The target is a YqaI-like protein from Bacillaceae.

Target sequence: MRDHPVIEQINRTGFPNMISQPVHAGIDYFGSEILAGDEIVIDENTGEVVLKENLEDYLVEVYEFRFTTAE

Starting nanobody, numbered sequentially along the chain: QVQLQESGGGLEQPGGSLRLSCATSGVHGRILIIGWYRQAPGKQRELVATFDDDDIIEYADFVEGRFTISRDNAKNTVYLQMNGLRPEDTAVYYCHALIRRGGLNYGYDYWGQGTQVTVSS

The two are predicted to dock like this:
């Protein structure tokens, strides 16, 4: 099978490439994989680390934050 | 917040002794390395003595058996016993810790404020 244009472009440009195996940097509080370059949040009170995309879930679970809309 | 607080520096005569202390607090993570570095005026900061997380000790060559690193885990304190002091040991001595946070597979560096050791010539 011939290279797909997207695959070829990814391989040539050096853009973060799933085929090139991004560098693993650890596991967040919820067990999600952390890759180099991911945005993370460090809770300095607990020492826990969470992906920024999971911050709201973390705040709800650990600090009982409530996310809502103002009336 | 991680805090490293050094004490025990001062002025000594050649051949004298000092004992440095580093009290740690606010450590929420795994300490991968903890120990002592020093920096003399106009020189780069350099390793003096460290523990790793397997309790393996490393000393810089210039220590030549004169310094001993130790720790008291009940007090969260790391010590540097400095014997046979020489004028070239004059420097600011820093406590350093490499601490892994959460589920990361690498650590962050933390430094104390430093304590001055001066050995007269």
């Amino acid at each position: 099978m011939r290279d797909h244009p997207v695959i070829e472009q990814i391989n040539r440009t050096g853009f973060p490439n799933m085929i090139s195996q991004p560098v693993h940097a650890g596991i967040d509080y919820f067990g999600s994989e952390i890759l180099a370059g991911d945005e993370i949040v460090i809770d300095e009170n607990t020492g826990e680390v969470v992906l920024k995309e999971n911050l709201e879930d973390y705040l709800v679970e650990v600090y009982e934050f409530r996310f809502t809309t103002a009336e | 917040q991680v805090q490293l607080q050094e004490s025990g520096g001062g002025l000594e005569q050649p051949g004298g002794s000092l004992r440095l202390s580093c009290a740690t607090s606010g450590v929420h993570g795994r300490i991968l390395i903890i120990g002592w570095y020093r920096q003399a005026p106009g020189k780069q900061r350099e390793l003096v003595a460290t523990f790793d997380d397997d309790d393996i000790i490393e000393y810089a060559d210039f220590v030549e058996g004169r310094f001993t690193i130790s720790r008291d885990n009940a007090k969260n304190t790391v010590y540097l016993q400095m014997n046979g002091l020489r004028p070239e040991d004059t420097a600011v001595y820093y406590c350093h810790a490499l601490i892994r946070r959460g589920g990361l597979n690498y650590g962050y560096d933390y430094w104390g404020q430093g304590t001055q050791v001066t050995v007269s010539s």

Every structure and binding effect described here is inferred by computation rather than observed.

The binder's Tyr106, in CDR3, only grazes the target's Ala25 and Ile40. What is the net effect of Tyr106→Leu? A large predicted loss in binding. The candidate has no reliable pose, which such faint contacts do not explain. Perhaps the ring helps hold the loop in shape.

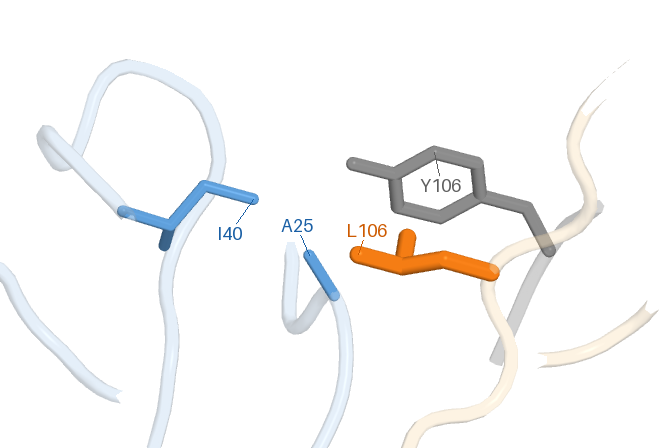
Tyr106→Leu is overlaid on the earlier pose, with the old side chain gray, the new one orange and the target's Ala25 and Ile40 blue. In every panel, a dashed line is a polar contact in that particular model; only those that persist from model to model count as bonds in the text.

Gly102, also in the binder's CDR3, forms a backbone-to-backbone hydrogen bond with the target's Gly47. Does Gly102→Pro make a better binder? No, it is predicted to be far poorer, with no trustworthy placement on the target. Proline lacks an amide hydrogen and restricts the backbone, either of which could upset the pairing.

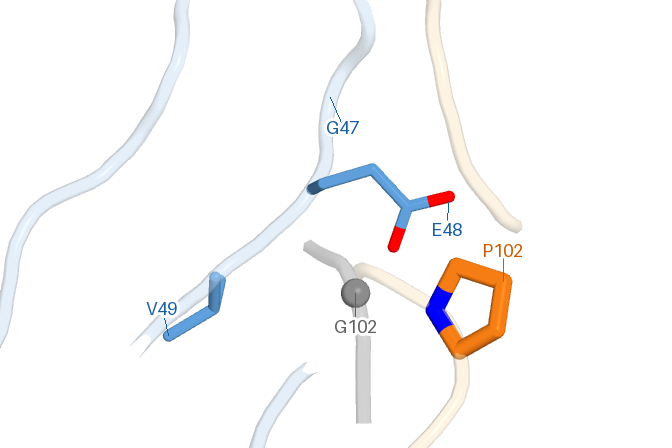
Gly102→Pro is overlaid on the earlier pose beside target Gly47, Glu48 and Val49.

Threonine has an amide hydrogen and could in principle keep that bond to Gly47. How does Gly102→Thr stack up against the working design, still the starting sequence? Far behind it in predicted binding, again without a dependable pose. The position may need glycine's small size or its freedom to bend.

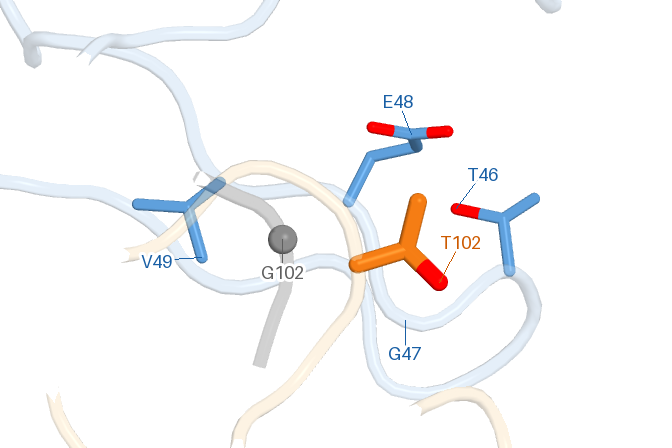
Gly102→Thr is overlaid on the earlier pose near target Thr46 through Val49.

In CDR1, the binder's His28 hydrogen-bonds to the backbone of the target's Asn45 and rests against loop residues Asn45 and Thr46. Is binding lost with His28→Lys? No, it is predicted to be roughly preserved. Lysine makes the same contacts, and its positive charge apparently adds little. The working design keeps histidine.

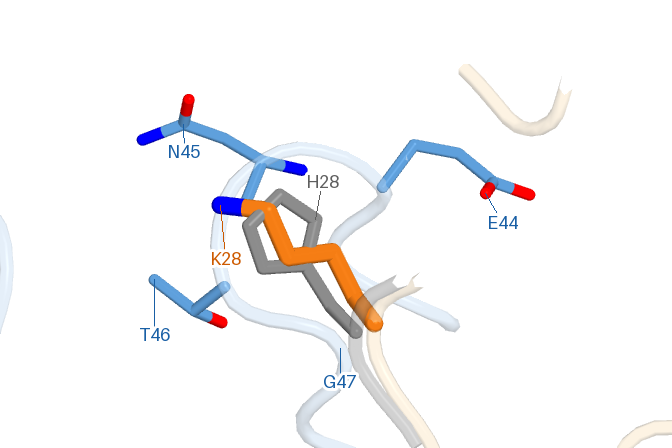
His28→Lys is shown with target Glu44 through Gly47.

The binder's Arg101, in CDR3, forms a salt bridge with the target's Glu44. What happens when the binder carries Arg101→Lys? Predicted binding improves. Lysine keeps the salt bridge and also lies against the target's Ile42, while the binder's Tyr110 gains a hydrogen bond to Glu44. Since the charge is unchanged, the added contacts are the likelier cause. This candidate becomes the working design.

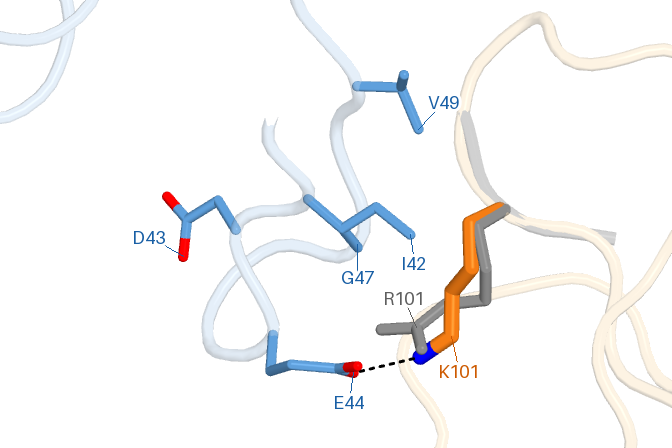
Arg101→Lys is shown with target Ile42, Glu44, Gly47 and Val49.

Further along CDR3, the binder's Gly103 pairs its backbone with that of Ile27, on a target strand. Would Gly103→Tyr be a step backward? Yes, predicted binding worsens sharply, and no convincing complex emerges. Where two backbones meet so closely, there may be no room for a side chain.

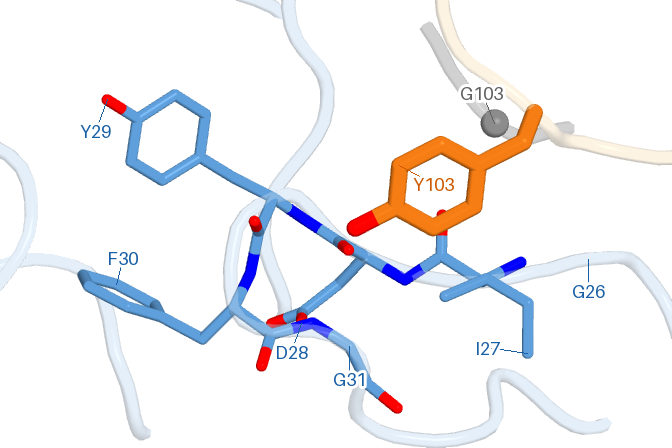
Gly103→Tyr is overlaid on the earlier pose near target Gly26 through Gly31.

The binder's next residue, Leu104, sits against the target's Ile40 and Val49, both nonpolar strand residues. What is the net effect of Leu104→Gly? A heavy loss in computed binding, with the pose left uncertain. Removing the side chain probably takes away a hydrophobic anchor and loosens the loop.

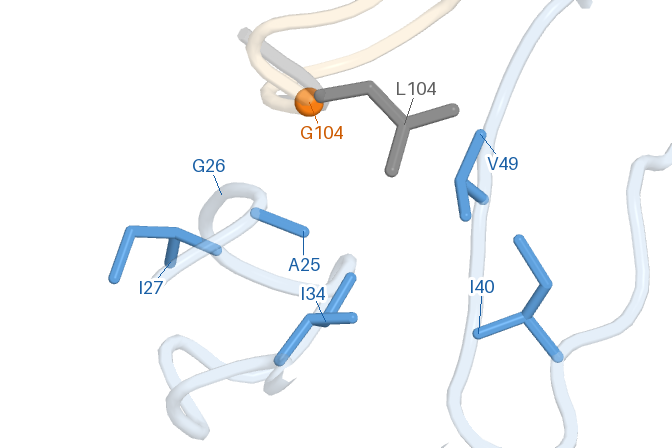
Leu104→Gly is overlaid on the earlier pose among target Ile27, Ile34, Ile40 and Val49.

Back in CDR1, His28 bonds to the backbone of the target's Asn45 and touches Asn45 and Thr46. Is the His28→Thr version the better binder? Yes, by prediction it is. Threonine stays against Thr46 but now hydrogen-bonds to the backbones of Glu44 and Gly47. A short side chain with a hydroxyl seems to fit this turn more snugly than histidine or lysine. Thr28 joins Lys101 in the working design.

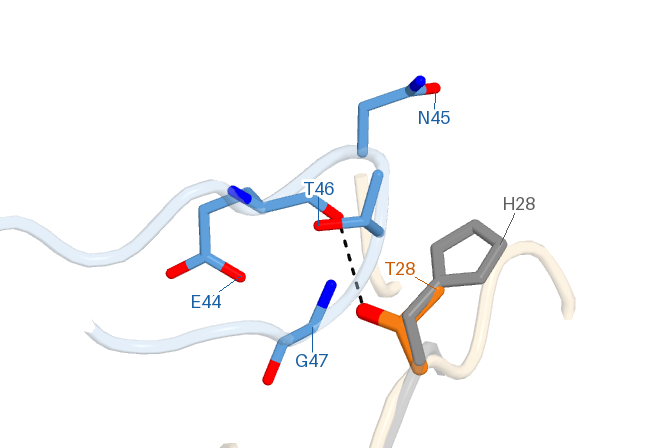
His28→Thr is shown with target Glu44 through Gly47.

The binder's Gly103 holds the target's Ile27 through its backbone alone. How does Gly103→Arg compare with the working design? It falls far behind in predicted binding and finds no credible pose. A flexible, charged side chain fares as badly as an aromatic one, suggesting that space or backbone shape matters more here than side-chain chemistry.

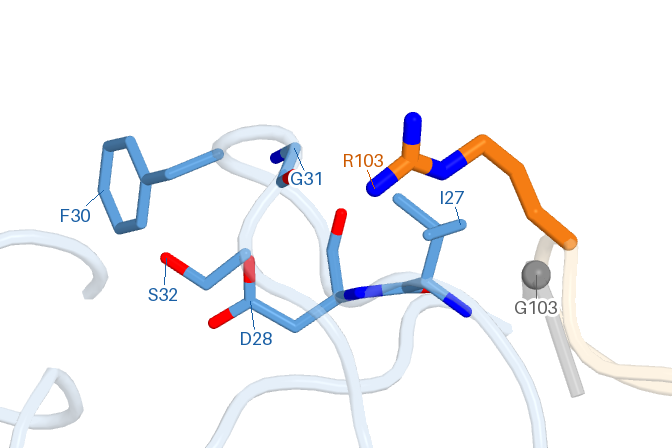
Gly103→Arg is overlaid on the earlier pose near target Ile27, Asp28, Phe30 and Ser32.

Its neighbor Gly102 bonds to the backbone of the target's Gly47. Is binding lost with Gly102→Tyr? Yes, it is expected to decline steeply, and the binder cannot be placed with confidence. Proline, threonine and tyrosine have little in common, so the simplest reading is that each lacks the compactness and flexibility of glycine.

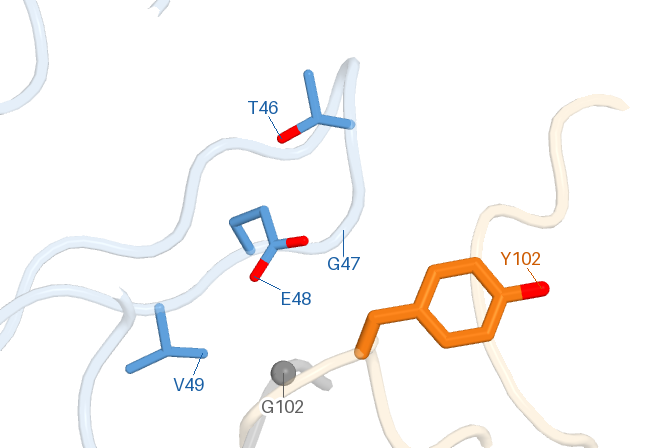
Gly102→Tyr is overlaid on the earlier pose near target Thr46 through Val49.

The binder's Thr28 reaches the backbones of the target's Glu44 and Gly47 and leans on Thr46. What happens with Thr28→Tyr? Modelled binding deteriorates badly, leaving no reliable pose. Tyrosine also has a hydroxyl, but carries it at the far end of a rigid ring. That shape probably fits the turn poorly, whereas the smaller ring of histidine and the pliable chain of lysine can be accommodated.

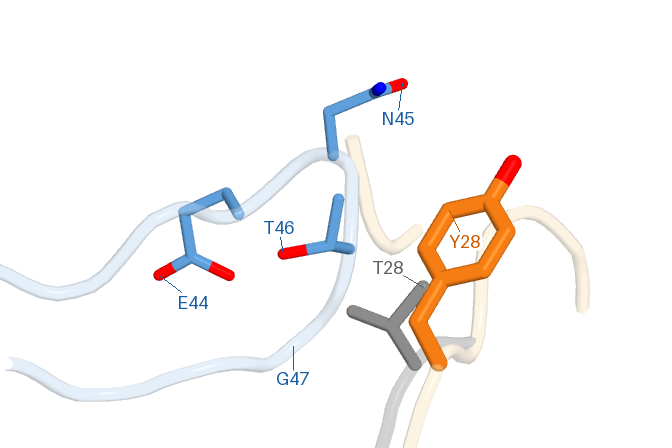
Thr28→Tyr is overlaid on the earlier pose near target Glu44 through Gly47.

Leu104 supplies the binder's nonpolar contact with the target's Ile40 and Val49. Would Leu104→Val be a step backward? Yes, a long one in predicted binding, and the pose is doubtful. Valine is nonpolar too, but it is shorter and branches next to the backbone, so it may fail to reach the same surface.

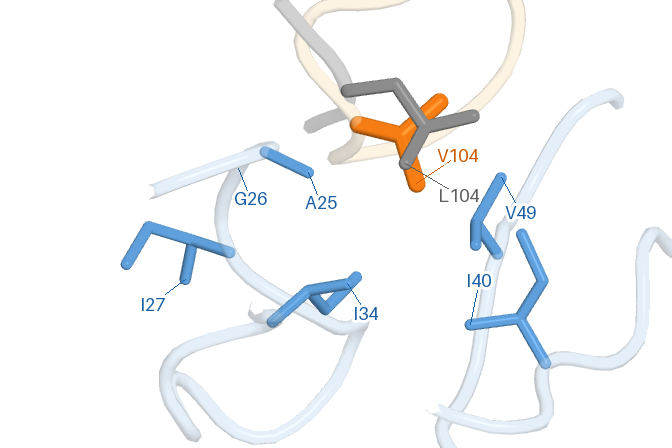
Leu104→Val is overlaid on the earlier pose among target Ile27, Ile34, Ile40 and Val49.

Phenylalanine offers more nonpolar surface than the leucine lying against Ile40 and Val49. What is the net effect of Leu104→Phe? A large predicted loss, with no dependable complex. A flat ring presumably cannot settle where the forked tip of leucine does, so hydrophobicity alone seems insufficient.

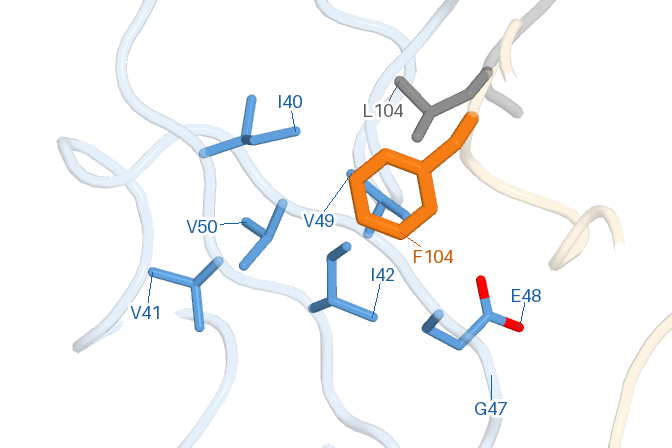
Leu104→Phe is overlaid on the earlier pose near target Ile40, Ile42 and Val49.

Glutamine is close in size to that same leucine but ends in an amide. Does Leu104→Gln give a better binder? No, the prediction is for a much poorer one, without a trustworthy pose. Burying an amide against the target's Ile40 and Val49 would likely cost it hydrogen bonds to water and offer none in return.

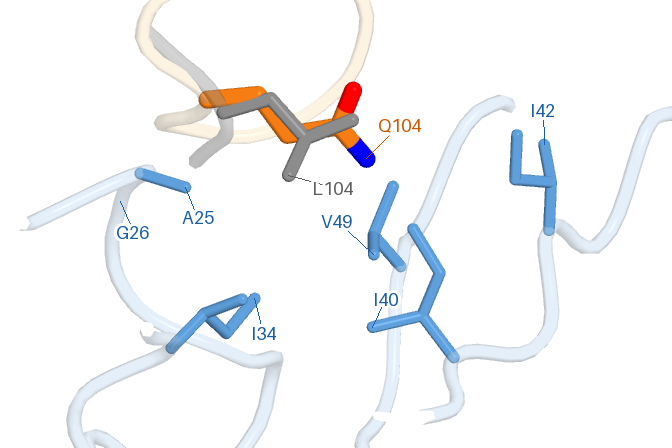
Leu104→Gln is overlaid on the earlier pose among target Ile34, Ile40, Ile42 and Val49.

The binder's Lys101 touches the target's Ile42 and forms a salt bridge with Glu44. How does Lys101→Trp stack up against the working design? Ahead of it in predicted binding. Tryptophan spreads across Ile42, Glu44 and Gly47. The salt bridge is gone, as are the binder's Tyr110 bond to Glu44 and its Thr28 contact with Thr46. From arginine to lysine to tryptophan, each gain comes with more packing, which suggests that covering this patch is worth more than pairing with its charge. The working design now carries Thr28 and Trp101.

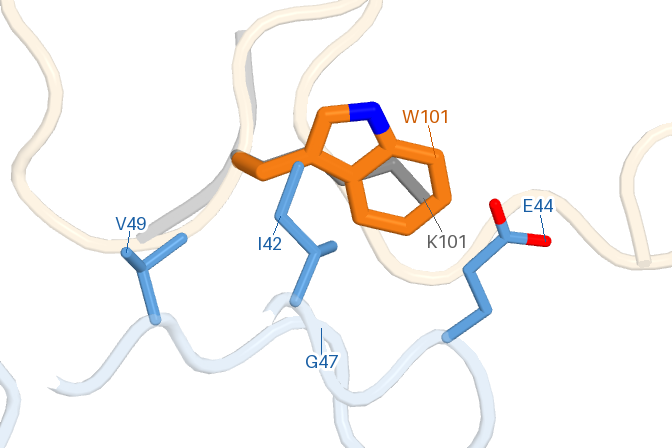
Lys101→Trp is shown with target Ile42, Glu44, Gly47 and Val49.

Three residues along, the binder's Leu104 still rests on the target's Ile40 and Val49. Is binding lost with Leu104→Trp? Yes, computed binding drops greatly, and no convincing pose remains. The double ring is probably too bulky. With smaller, larger and polar replacements all faring poorly, this site appears to select for both shape and nonpolar character.

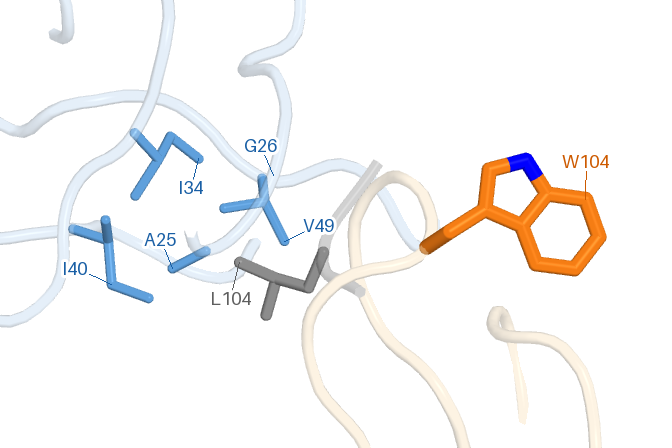
Leu104→Trp is overlaid on the earlier pose among target Ala25, Ile34, Ile40 and Val49.

The binder's Asn105, in CDR3, hydrogen-bonds to the backbone of the target's His24, and both touches Ala25 and pairs with its backbone. What happens with Asn105→Lys? Predicted binding deteriorates. Lysine keeps both Ala25 contacts but loses the bond to His24, probably because its long chain cannot put a donor where the short amide does. Asparagine stays.

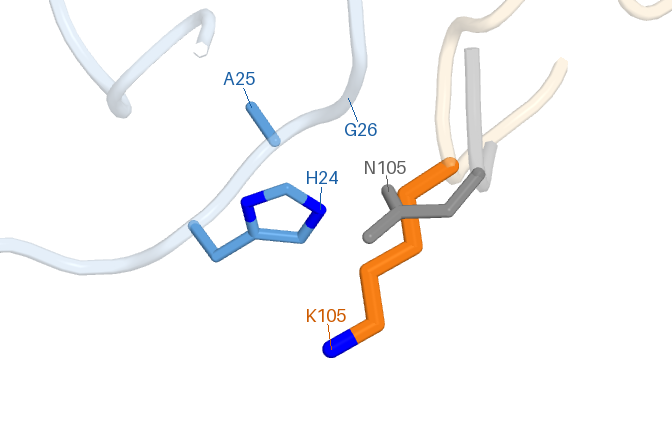
Asn105→Lys is shown with target His24, Ala25 and Gly26, the old binder overlaid on the new pose.

The best design overall is the starting nanobody with His28→Thr + Arg101→Trp. It is predicted to bind far better than the start, and its modelled interface is a confident one.

Final sequence: QVQLQESGGGLEQPGGSLRLSCATSGVTGRILIIGWYRQAPGKQRELVATFDDDDIIEYADFVEGRFTISRDNAKNTVYLQMNGLRPEDTAVYYCHALIRWGGLNYGYDYWGQGTQVTVSS

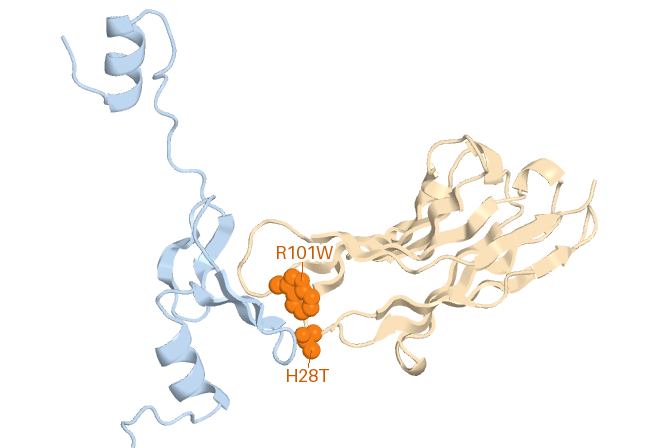
The final complex shows the target in pale blue and the binder in pale orange, with the substituted side chains at positions 28 and 101 as orange spheres.

Against this target, the predictions favor a CDR3 that combines backbone pairing with well-fitted nonpolar side chains. The binder's Gly102 and Gly103 bond to the target's Gly47 and Ile27, and are best left as glycines. Position 104 calls for leucine against the target's Ile40 and Val49, while position 101 does best with a broad aromatic face over Ile42, Glu44 and Gly47, even at the cost of a salt bridge. The short amide of the binder's Asn105 suits the backbone at His24, and Tyr106 is worth keeping despite its scant contact.

In CDR1, the predictions favor a small hydrogen-bonding residue at position 28, where threonine finally bonds to the target's Glu44 and Gly47 backbones and rests against Asn45. The binder's Tyr108 against Ile42 and a backbone hydrogen bond from framework Val2 to Glu44 complete the interface, though neither position is tested. The changes to avoid are side chains at 102 or 103, a change of size or polarity at 104, lysine at 105, leucine at 106 and a large ring at 28.